# Substitutions in a minibinder against a LytTr DNA-binding domain-containing protein

The target is a LytTr DNA-binding domain-containing protein from Mucilaginibacter, possibly just one domain of it.

Target sequence: MKQLLNFGTDFSLGAEPDNKKIRLVIYKKDLELVCRKTTLMEIKRFLDSTEEKLFKGRLQLLKDHDHILIKAKNEVAGITTRQALYNYLASVS

Starting binder sequence: NNIFNNSEANFKELFAPLGPRIARRMYRIYIKFKRGEISRKRALKKALRVLKRAKRRLIKKKAPEEAIVTVRLLIRAVKMDLAD

Co-folded model of the target and the binder:
Amino acid sequence: MKQLLNFGTDFSLGAEPDNKKIRLVIYKKDLELVCRKTTLMEIKRFLDSTEEKLFKGRLQLLKDHDHILIKAKNEVAGITTRQALYNYLASVS
Amino acid sequence: NNIFNNSEANFKELFAPLGPRIARRMYRIYIKFKRGEISRKRALKKALRVLKRAKRRLIKKKAPEEAIVTVRLLIRAVKMDLAD
């Protein structure tokens, strides 16, 4: 069982190793809803920048100052902070 | 593709930071949509109107930044659903 970032909803975010990348996964309850192959560098760069959106498609991150809304398929999974996401990614790398 | 696909519990949680009155207005839209009383497009437009008014009110009363940022992000999410 992997460590997950919870949003206070029934969604959570996980990061799994995938060769030299990571597989970023959104779970609804305990079931995988969407995933995205990416790198820790790409996400950290987004968090440290002024960019307001990362990814296209079924998983999207919307940033406003220090808050990040996670959009998964047809649902808003939740809202987290830049620091919470940064800390989670550090803990699983 | 829209915010109303969230479960009732998750939907209430998303809008709770905006205060009970805004959360209740959003919930009324959610219920009307789930009952088929209004279309997807009409529900999203009503939601956007409620959220834009909520944003103005939160800014005017100098609400905590967390609430203001939350409403801005939710407006963006609803606008994305409308464009979709």
């Amino acid at each position: 069982m992997k460590q997950l970032l919870n949003f206070g909803t029934d969604f959570s975010l996980g990061a799994e190793p995938d060769n030299k990348k990571i597989r970023l996964v959104i779970y609804k309850k305990d079931l995988e809803l969407v995933c995205r192959k990416t790198t820790l560098m790409e996400i950290k760069r987004f968090l440290d920048s002024t960019e307001e959106k990362l990814f296209k498609g079924r998983l999207q991150l919307l940033k406003d100052h220090d808050h990040i809304l996670i959009k998964a398929k047809n649902e808003v999974a939740g809202i987290t902070t830049r620091q919470a996401l940064y800390n989670y990614l550090a803990s699983v790398s | 593709n829209n915010i109303f696909n969230n479960s009732e519990a998750n939907f209430k949680e998303l809008f709770a930071p905006l205060g009970p009155r805004i959360a209740r207005r959003m919930y009324r839209i959610y219920i009307k949509f789930k009952r088929g009383e209004i279309s997807r497009k009409r529900a999203l437009k009503k939601a956007l109107r409620v959220l834009k008014r909520a944003k103005r009110r939160l800014i005017k009363k100098k609400a905590p930044e967390e609430a203001i940022v939350t409403v801005r992000l939710l407006i963006r999410a609803v606008k994305m659903d409308l464009a979709d």

All structures and effects on binding described here are inferred by computation, not measured.

## Step 1: Leu73Met and Leu74Lys

What happens when neighboring leucines in the binder's helix 4 become methionine and lysine?

Result: The pair is predicted to destabilize the complex strongly, so the starting binder remains the working design. Binder Leu73 lies against target Leu62, Asp64, His67 and Leu69, while binder Leu74 only grazes target Leu69. The variant cannot be placed reliably. Disruption of this partly hydrophobic patch is plausible, but either substitution could be responsible.

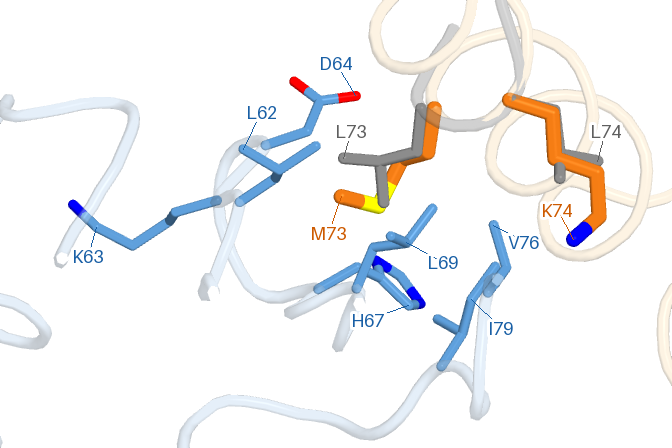
Leu73Met and Leu74Lys, with old side chains gray, new ones orange, and target residues, including Leu62, His67 and Leu69, blue. Each close-up shows one of several predicted models, with close polar atoms joined by dashes; the text counts only contacts that most of the models share.

## Step 2: Asn10Gln

How does a longer amide in helix 1 fare?

Result: Asn10Gln is predicted to destabilize the complex and is dropped. Asparagine hydrogen-bonds to target Asp10, including its backbone. Glutamine touches target Thr9, Asp10 and Phe11 without making those bonds, suggesting that the extra length misplaces the amide.

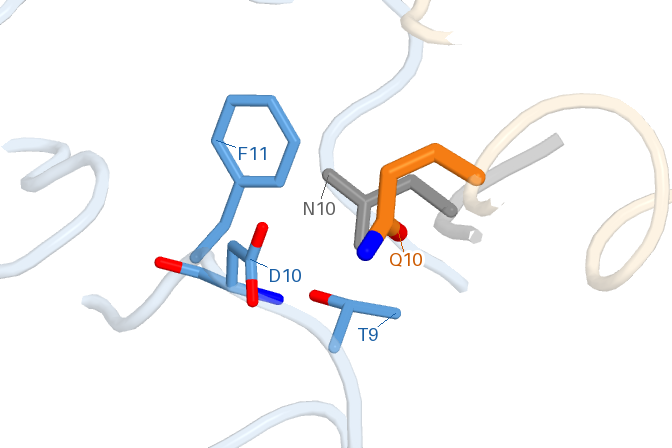
Asn10Gln beside target Thr9, Asp10 and Phe11.

## Step 3: Leu14Phe and Val69Ala

What if binder position 14, in helix 1, grows while position 69, in helix 4, shrinks?

Result: Predicted stability is essentially unchanged, and neither substitution is kept. Phenylalanine retains leucine's contact with target Val76 and reaches Thr9. Alanine still meets target His67 but loses Asp64. Elsewhere, binder Glu65 approaches the like-charged target Asp64, and binder Arg72 loses its hydrogen bond to target His65. Gains and losses may cancel.

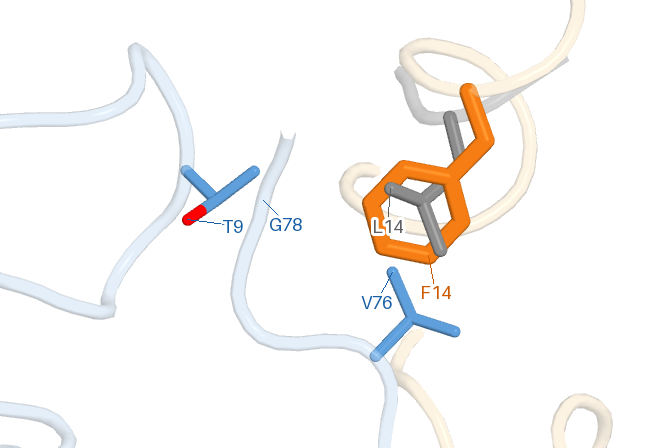
Leu14Phe with target Thr9, Val76 and Gly78.

## Step 4: Leu14Gln and Ala77Ser

What do polar side chains do at these positions in helices 1 and 4?

Result: They are predicted to destabilize the complex and are discarded. Glutamine still rests on target Val76 and serine gains a hydrogen bond to target Lys71, but binder Ile3 leaves target Val76. The new bond may not repay poorer hydrophobic cover of that valine.

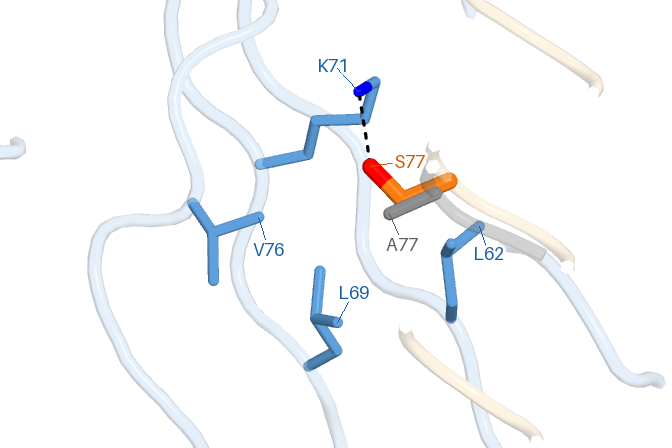
Ala77Ser among target Leu62, Leu69, Lys71 and Val76.

## Step 5: Asn6Val

How does valine compare with asparagine in the binder's N-terminal loop?

Result: Asn6Val is predicted to destabilize the complex, so asparagine stays. Asparagine sits against target Glu75, whereas valine only brushes target Glu75 and Val76. Binder Asn10 also shifts its packing from target Phe11 to Asp10. A branched, nonpolar group may be a poor neighbor for the glutamate.

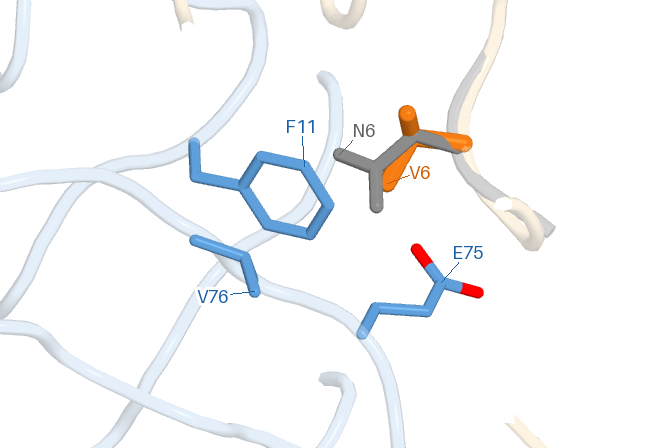
Asn6Val near target Phe11, Glu75 and Val76.

## Step 6: Arg72Glu and Leu73Met

What follows from a charge reversal in helix 4 with methionine beside it?

Result: Strong destabilization of the complex is predicted, and both are rejected. Binder Arg72 forms a salt bridge with target Asp64 and a hydrogen bond with target His65. Glutamate would probably repel that aspartate, but the variant has no dependable modelled position, and Leu73Met may also contribute.

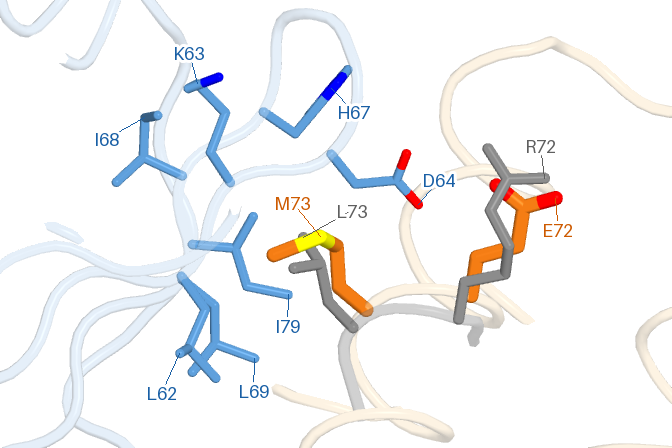
Arg72Glu and Leu73Met with target Leu62, Asp64, His67 and Leu69.

## Step 7: Arg76Asn and Asp81Glu

What about a short amide and a longer acid farther along helix 4?

Result: Together they are predicted to destabilize the complex greatly, and the working design stands. Binder Arg76 hydrogen-bonds to the target backbone at Glu52 and Lys63 and leans on target Leu62. Asparagine, perhaps too short, makes no lasting contact. Glutamate preserves the salt bridge to target Lys71, although binder Met80 loses touch with that lysine.

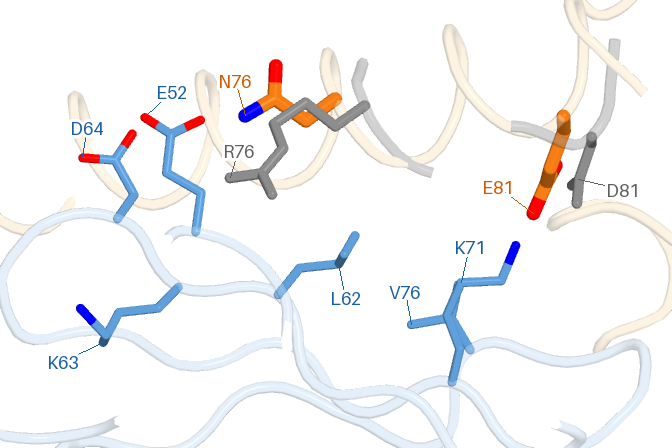
Arg76Asn and Asp81Glu with target Glu52, Leu62, Lys63 and Lys71.

## Step 8: Glu13Ile

What if an acid in helix 1 gives way to a hydrophobic residue?

Result: Glu13Ile is predicted to stabilize the complex and joins the working design. Glutamate scarcely reaches target Gly8 and Thr9, whereas isoleucine settles against both. Covering this target loop without burying a charge probably helps, even though binder Asn10 loses contact with target Phe11.

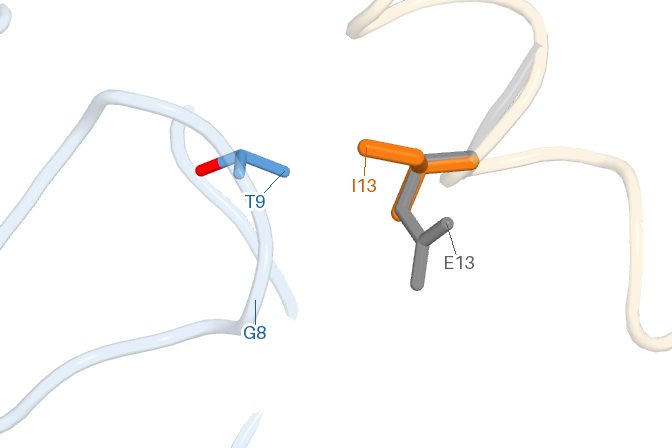
Glu13Ile beside target Gly8 and Thr9.

## Step 9: Lys46Arg and Asp84Gln

How does the complex respond to substitutions in the binder's helix 3 and C-terminus?

Result: Its predicted stability stays about level, and neither is adopted. Binder position 46 has no persistent target contact with either side chain, and Gln84 gains only a glancing touch on target Asn74.

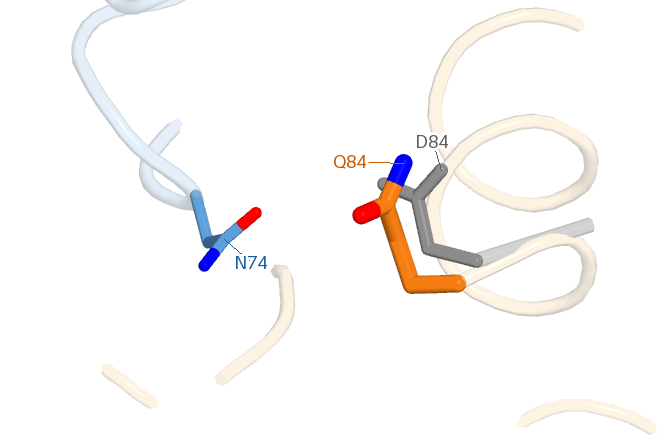
Asp84Gln near target Asn74.

## Step 10: Asn6Arg and Leu73Asn

What comes of arginine in the N-terminal loop and asparagine in helix 4?

Result: This combination is predicted to destabilize the complex severely and is set aside. The original residues meet target Glu75 and the patch around target Leu62 and Leu69, respectively. No trustworthy arrangement emerges for the variant. A small amide probably covers leucines poorly, though the arginine's share is unknown.

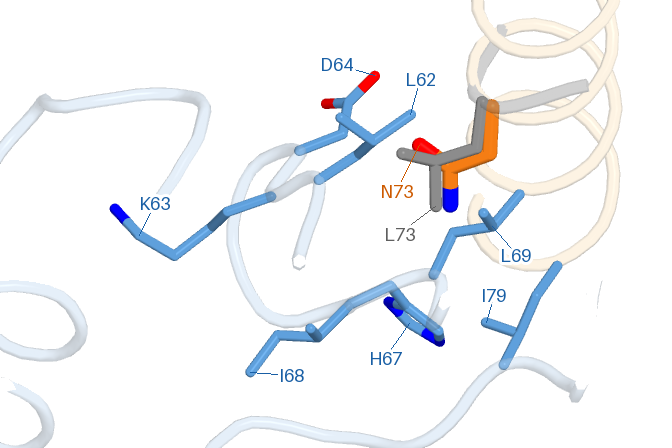
Leu73Asn, overlaid on the earlier design's pose, with target Leu62, His67 and Leu69.

## Step 11: Asn2Phe and Leu73Gln

How does glutamine at binder position 73 do alongside an aromatic loop residue?

Result: The prediction is a much less stable complex, so neither is retained. Binder Asn2 only skims target Asn74, while binder Leu73 is closely surrounded by target residues. Losing the leucine is the likelier cause, but the variant's placement is too uncertain to show new contacts.

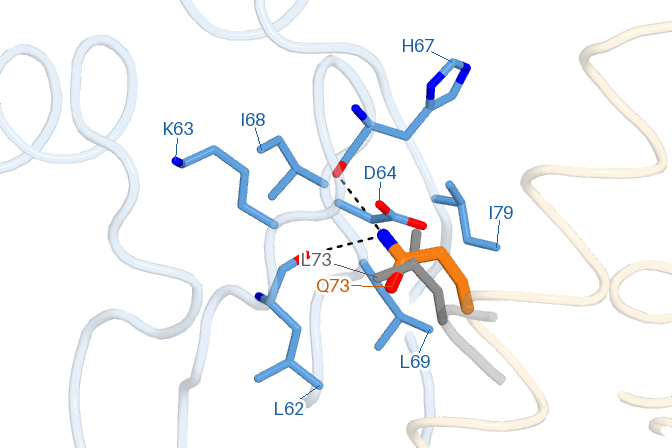
Leu73Gln with target Leu62, Asp64, His67 and Leu69.

## Step 12: Asn5Ser and Leu73Asn

What if Leu73Asn is paired with serine in the N-terminal loop?

Result: These substitutions are predicted to destabilize the complex sharply and are dropped. Binder Asn5 rests on target Asn74 beforehand, and the variant's contacts cannot be established. The substitution shared with step 10 points toward the loss of hydrophobic packing at position 73, without isolating it.

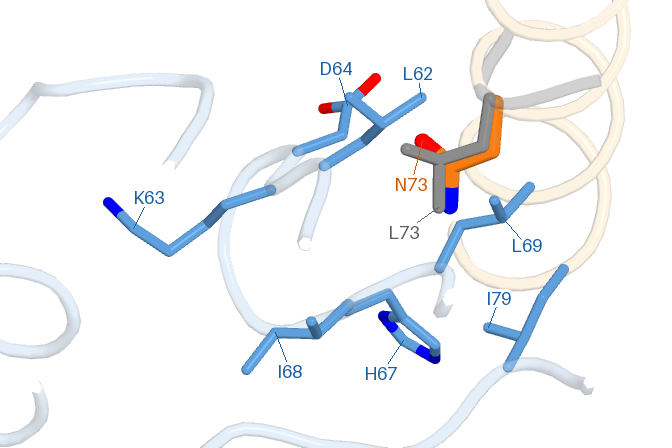
Leu73Asn, superimposed on the earlier design's pose, near target Leu62, Asp64 and Leu69.

## Step 13: Asn10Tyr and Met80Phe

What is the effect of aromatic rings in helices 1 and 4?

Result: They are predicted to destabilize the complex strongly and are not kept. Tyrosine trades the hydrogen bonds with target Asp10 for bonding to the backbone of target Val76. Phenylalanine meets target Lys53 instead of Leu62 and Lys71. Despite added contacts along helix 4, binder Ile3, Asn5 and Asn6 lose their packing, suggesting that the bulk shifts the binder.

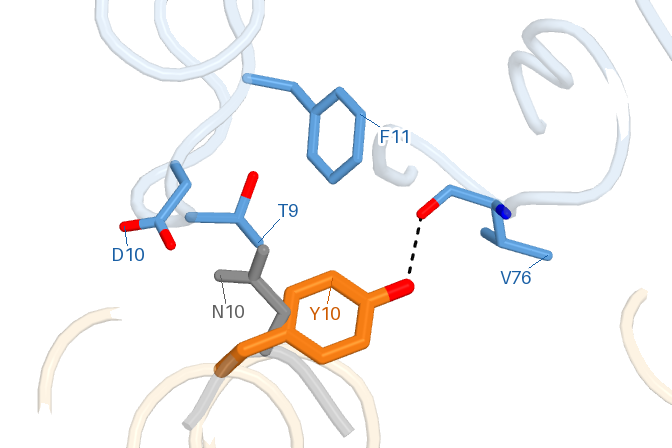
Asn10Tyr with target Thr9, Asp10, Phe11 and Val76.

## Step 14: Ser7Leu and Leu73Phe

How do larger hydrophobic residues fare in the N-terminal loop and helix 4?

Result: A large destabilization is predicted, leaving the working design as it is. Binder Leu7 loses serine's faint contact with target Glu75. Phenylalanine additionally reaches target Lys63, Ile68 and Ile79, but binder Ile3, Asn5 and Val69 lose contacts, so the ring may disturb the wider fit.

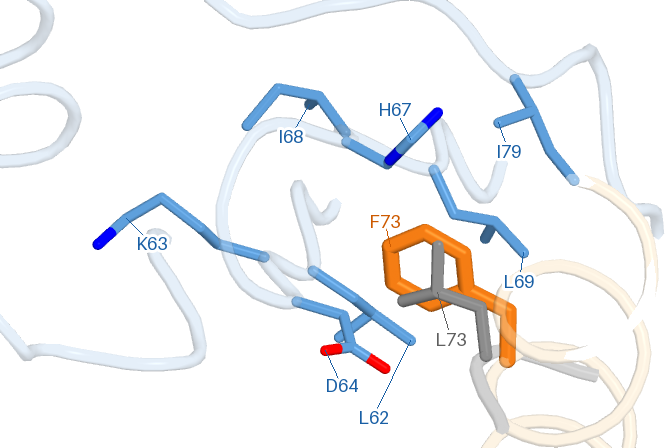
Leu73Phe among target Leu62, Lys63, Ile68, Leu69 and Ile79.

## Step 15: Asn1Gln and Val69Ala

What happens when Val69Ala comes with a longer amide at the binder's N-terminus?

Result: The pair is predicted to stabilize the complex, and both enter the working design. Glutamine keeps the contact with target Asn74, while alanine retains target His67 and gives up Asp64. Binder Thr70 now meets target Ile79, and binder Leu73 meets target Lys63. The smaller residue may let helix 4 settle closer, but it brings no net gain alongside Leu14Phe in step 3, and neither substitution can be credited alone.

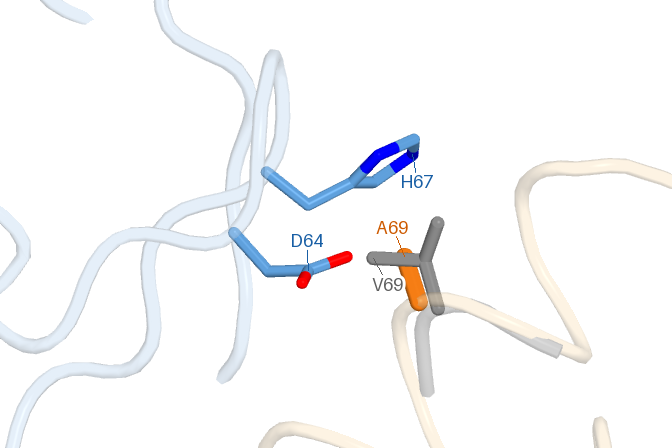
Val69Ala beside target Asp64 and His67.

## Step 16: Asp81Glu

What does lengthening this helix 4 acid do by itself?

Result: Asp81Glu is predicted to destabilize the complex, so aspartate remains. The salt bridge to target Lys71 fades to a marginal contact, and binder Asn6 loses a hydrogen bond to the backbone of target Val76. Glutamate keeps the bridge in step 7, so its fit appears to depend on its surroundings.

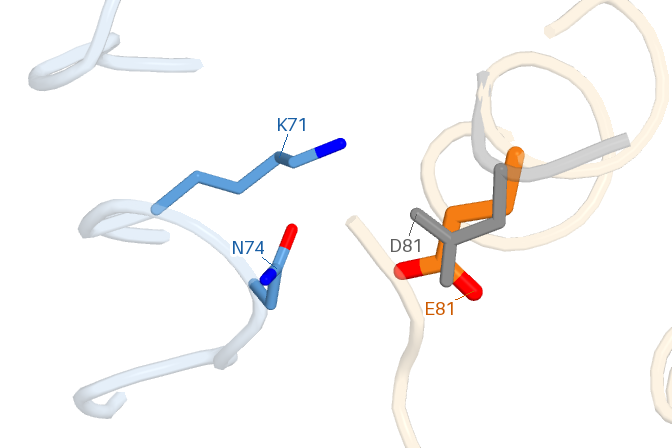
Asp81Glu near target Lys71 and Asn74.

## Step 17: Leu73Phe

How does phenylalanine at binder position 73 behave alone?

Result: Leu73Phe is predicted to destabilize the complex greatly and is rejected. The ring keeps leucine's partners and adds target Ile68 and Ile79. However, binder Asn6 loses its hydrogen bond to the target backbone, and binder Arg72 and Met80 lose packing against target Asp64 and Lys71, respectively. The site seems to require leucine's size and shape as well as hydrophobicity.

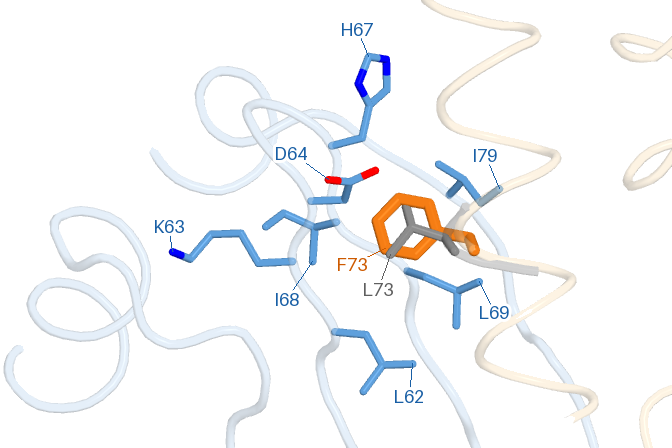
Leu73Phe with target Leu62, His67, Ile68, Leu69 and Ile79.

## Step 18: Ala77Val and Asp84Ser

What about valine in helix 4 with serine at the C-terminus?

Result: Both are carried forward, as together they are predicted to stabilize the complex. Alanine hardly reaches target Leu69 and Val76, whereas valine nestles against them. Serine loses a faint contact with target Asn74, and binder Arg76 comes off target Leu62. Filling a hydrophobic gap is a plausible explanation, though valine is not tested alone.

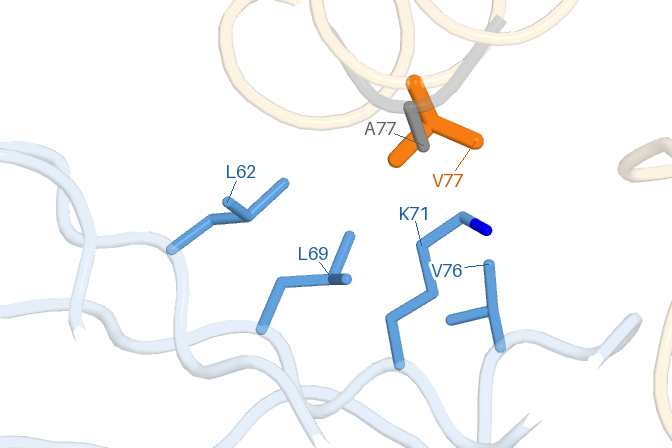
Ala77Val among target Leu62, Leu69, Lys71 and Val76.

## Step 19: Arg76Met

What if a long, uncharged side chain replaces this helix 4 arginine?

Result: Arg76Met is predicted to leave stability about the same, and arginine stays. Methionine forfeits the hydrogen bonds to the target backbone but lies along target Glu52, Lys53 and Leu62. Binder Leu73 and Met80 also reach target Ile79 and Lys53, respectively. Packing apparently compensates for the lost bonds.

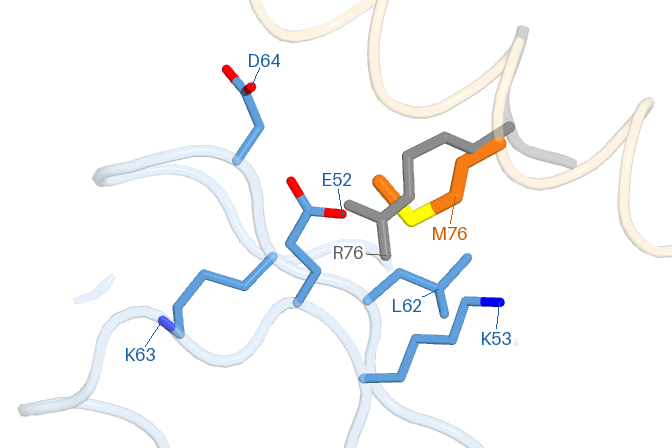
Arg76Met with target Glu52, Lys53, Leu62 and Lys63.

## Which design comes out best?

The working design from step 18 carries Asn1Gln, Glu13Ile, Val69Ala, Ala77Val and Asp84Ser. It is predicted to form a far more stable complex than the starting binder, and its interface is modelled with confidence.

Final binder sequence: QNIFNNSEANFKILFAPLGPRIARRMYRIYIKFKRGEISRKRALKKALRVLKRAKRRLIKKKAPEEAIATVRLLIRVVKMDLAS

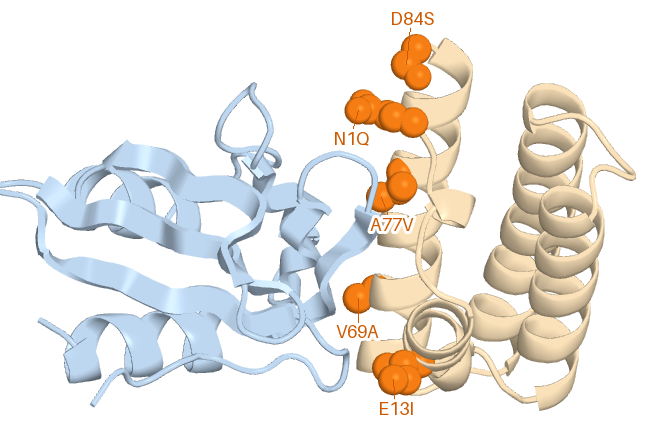
The whole final complex, with the target pale blue, the binder pale orange and side chains that differ from the start as orange spheres.

## What does this target want from a binder?

The predictions favor closely fitting hydrophobic side chains on helix 4, facing the target's strands. Binder Leu73 covers the patch around target Leu62, His67 and Leu69, supported by binder Val77 and Met80, with room for a small alanine at position 69. Binder Arg72 supplies a positive charge opposite target Asp64. Binder position 76 accepts a long side chain, arginine or methionine, and position 81 favors aspartate over glutamate, although its salt bridge is not evident in the final model.

Toward the binder's N-terminus, the predictions favor isoleucine at 13 against target Gly8 and Thr9, and a hydrophobic residue at 14 against target Val76. Asparagines at binder positions 6 and 10 provide hydrogen bonds to the target's Val76 backbone and Asp10, respectively.

The predictions argue most strongly against replacing binder Leu73, though only phenylalanine is tested alone there. They also disfavor enlarging binder Asn10 and, on evidence from paired substitutions, an acid at 72, a short amide at 76, or polar residues at 14 and 77. Extra contact at one position is no assurance of stronger predicted binding when contacts elsewhere are lost.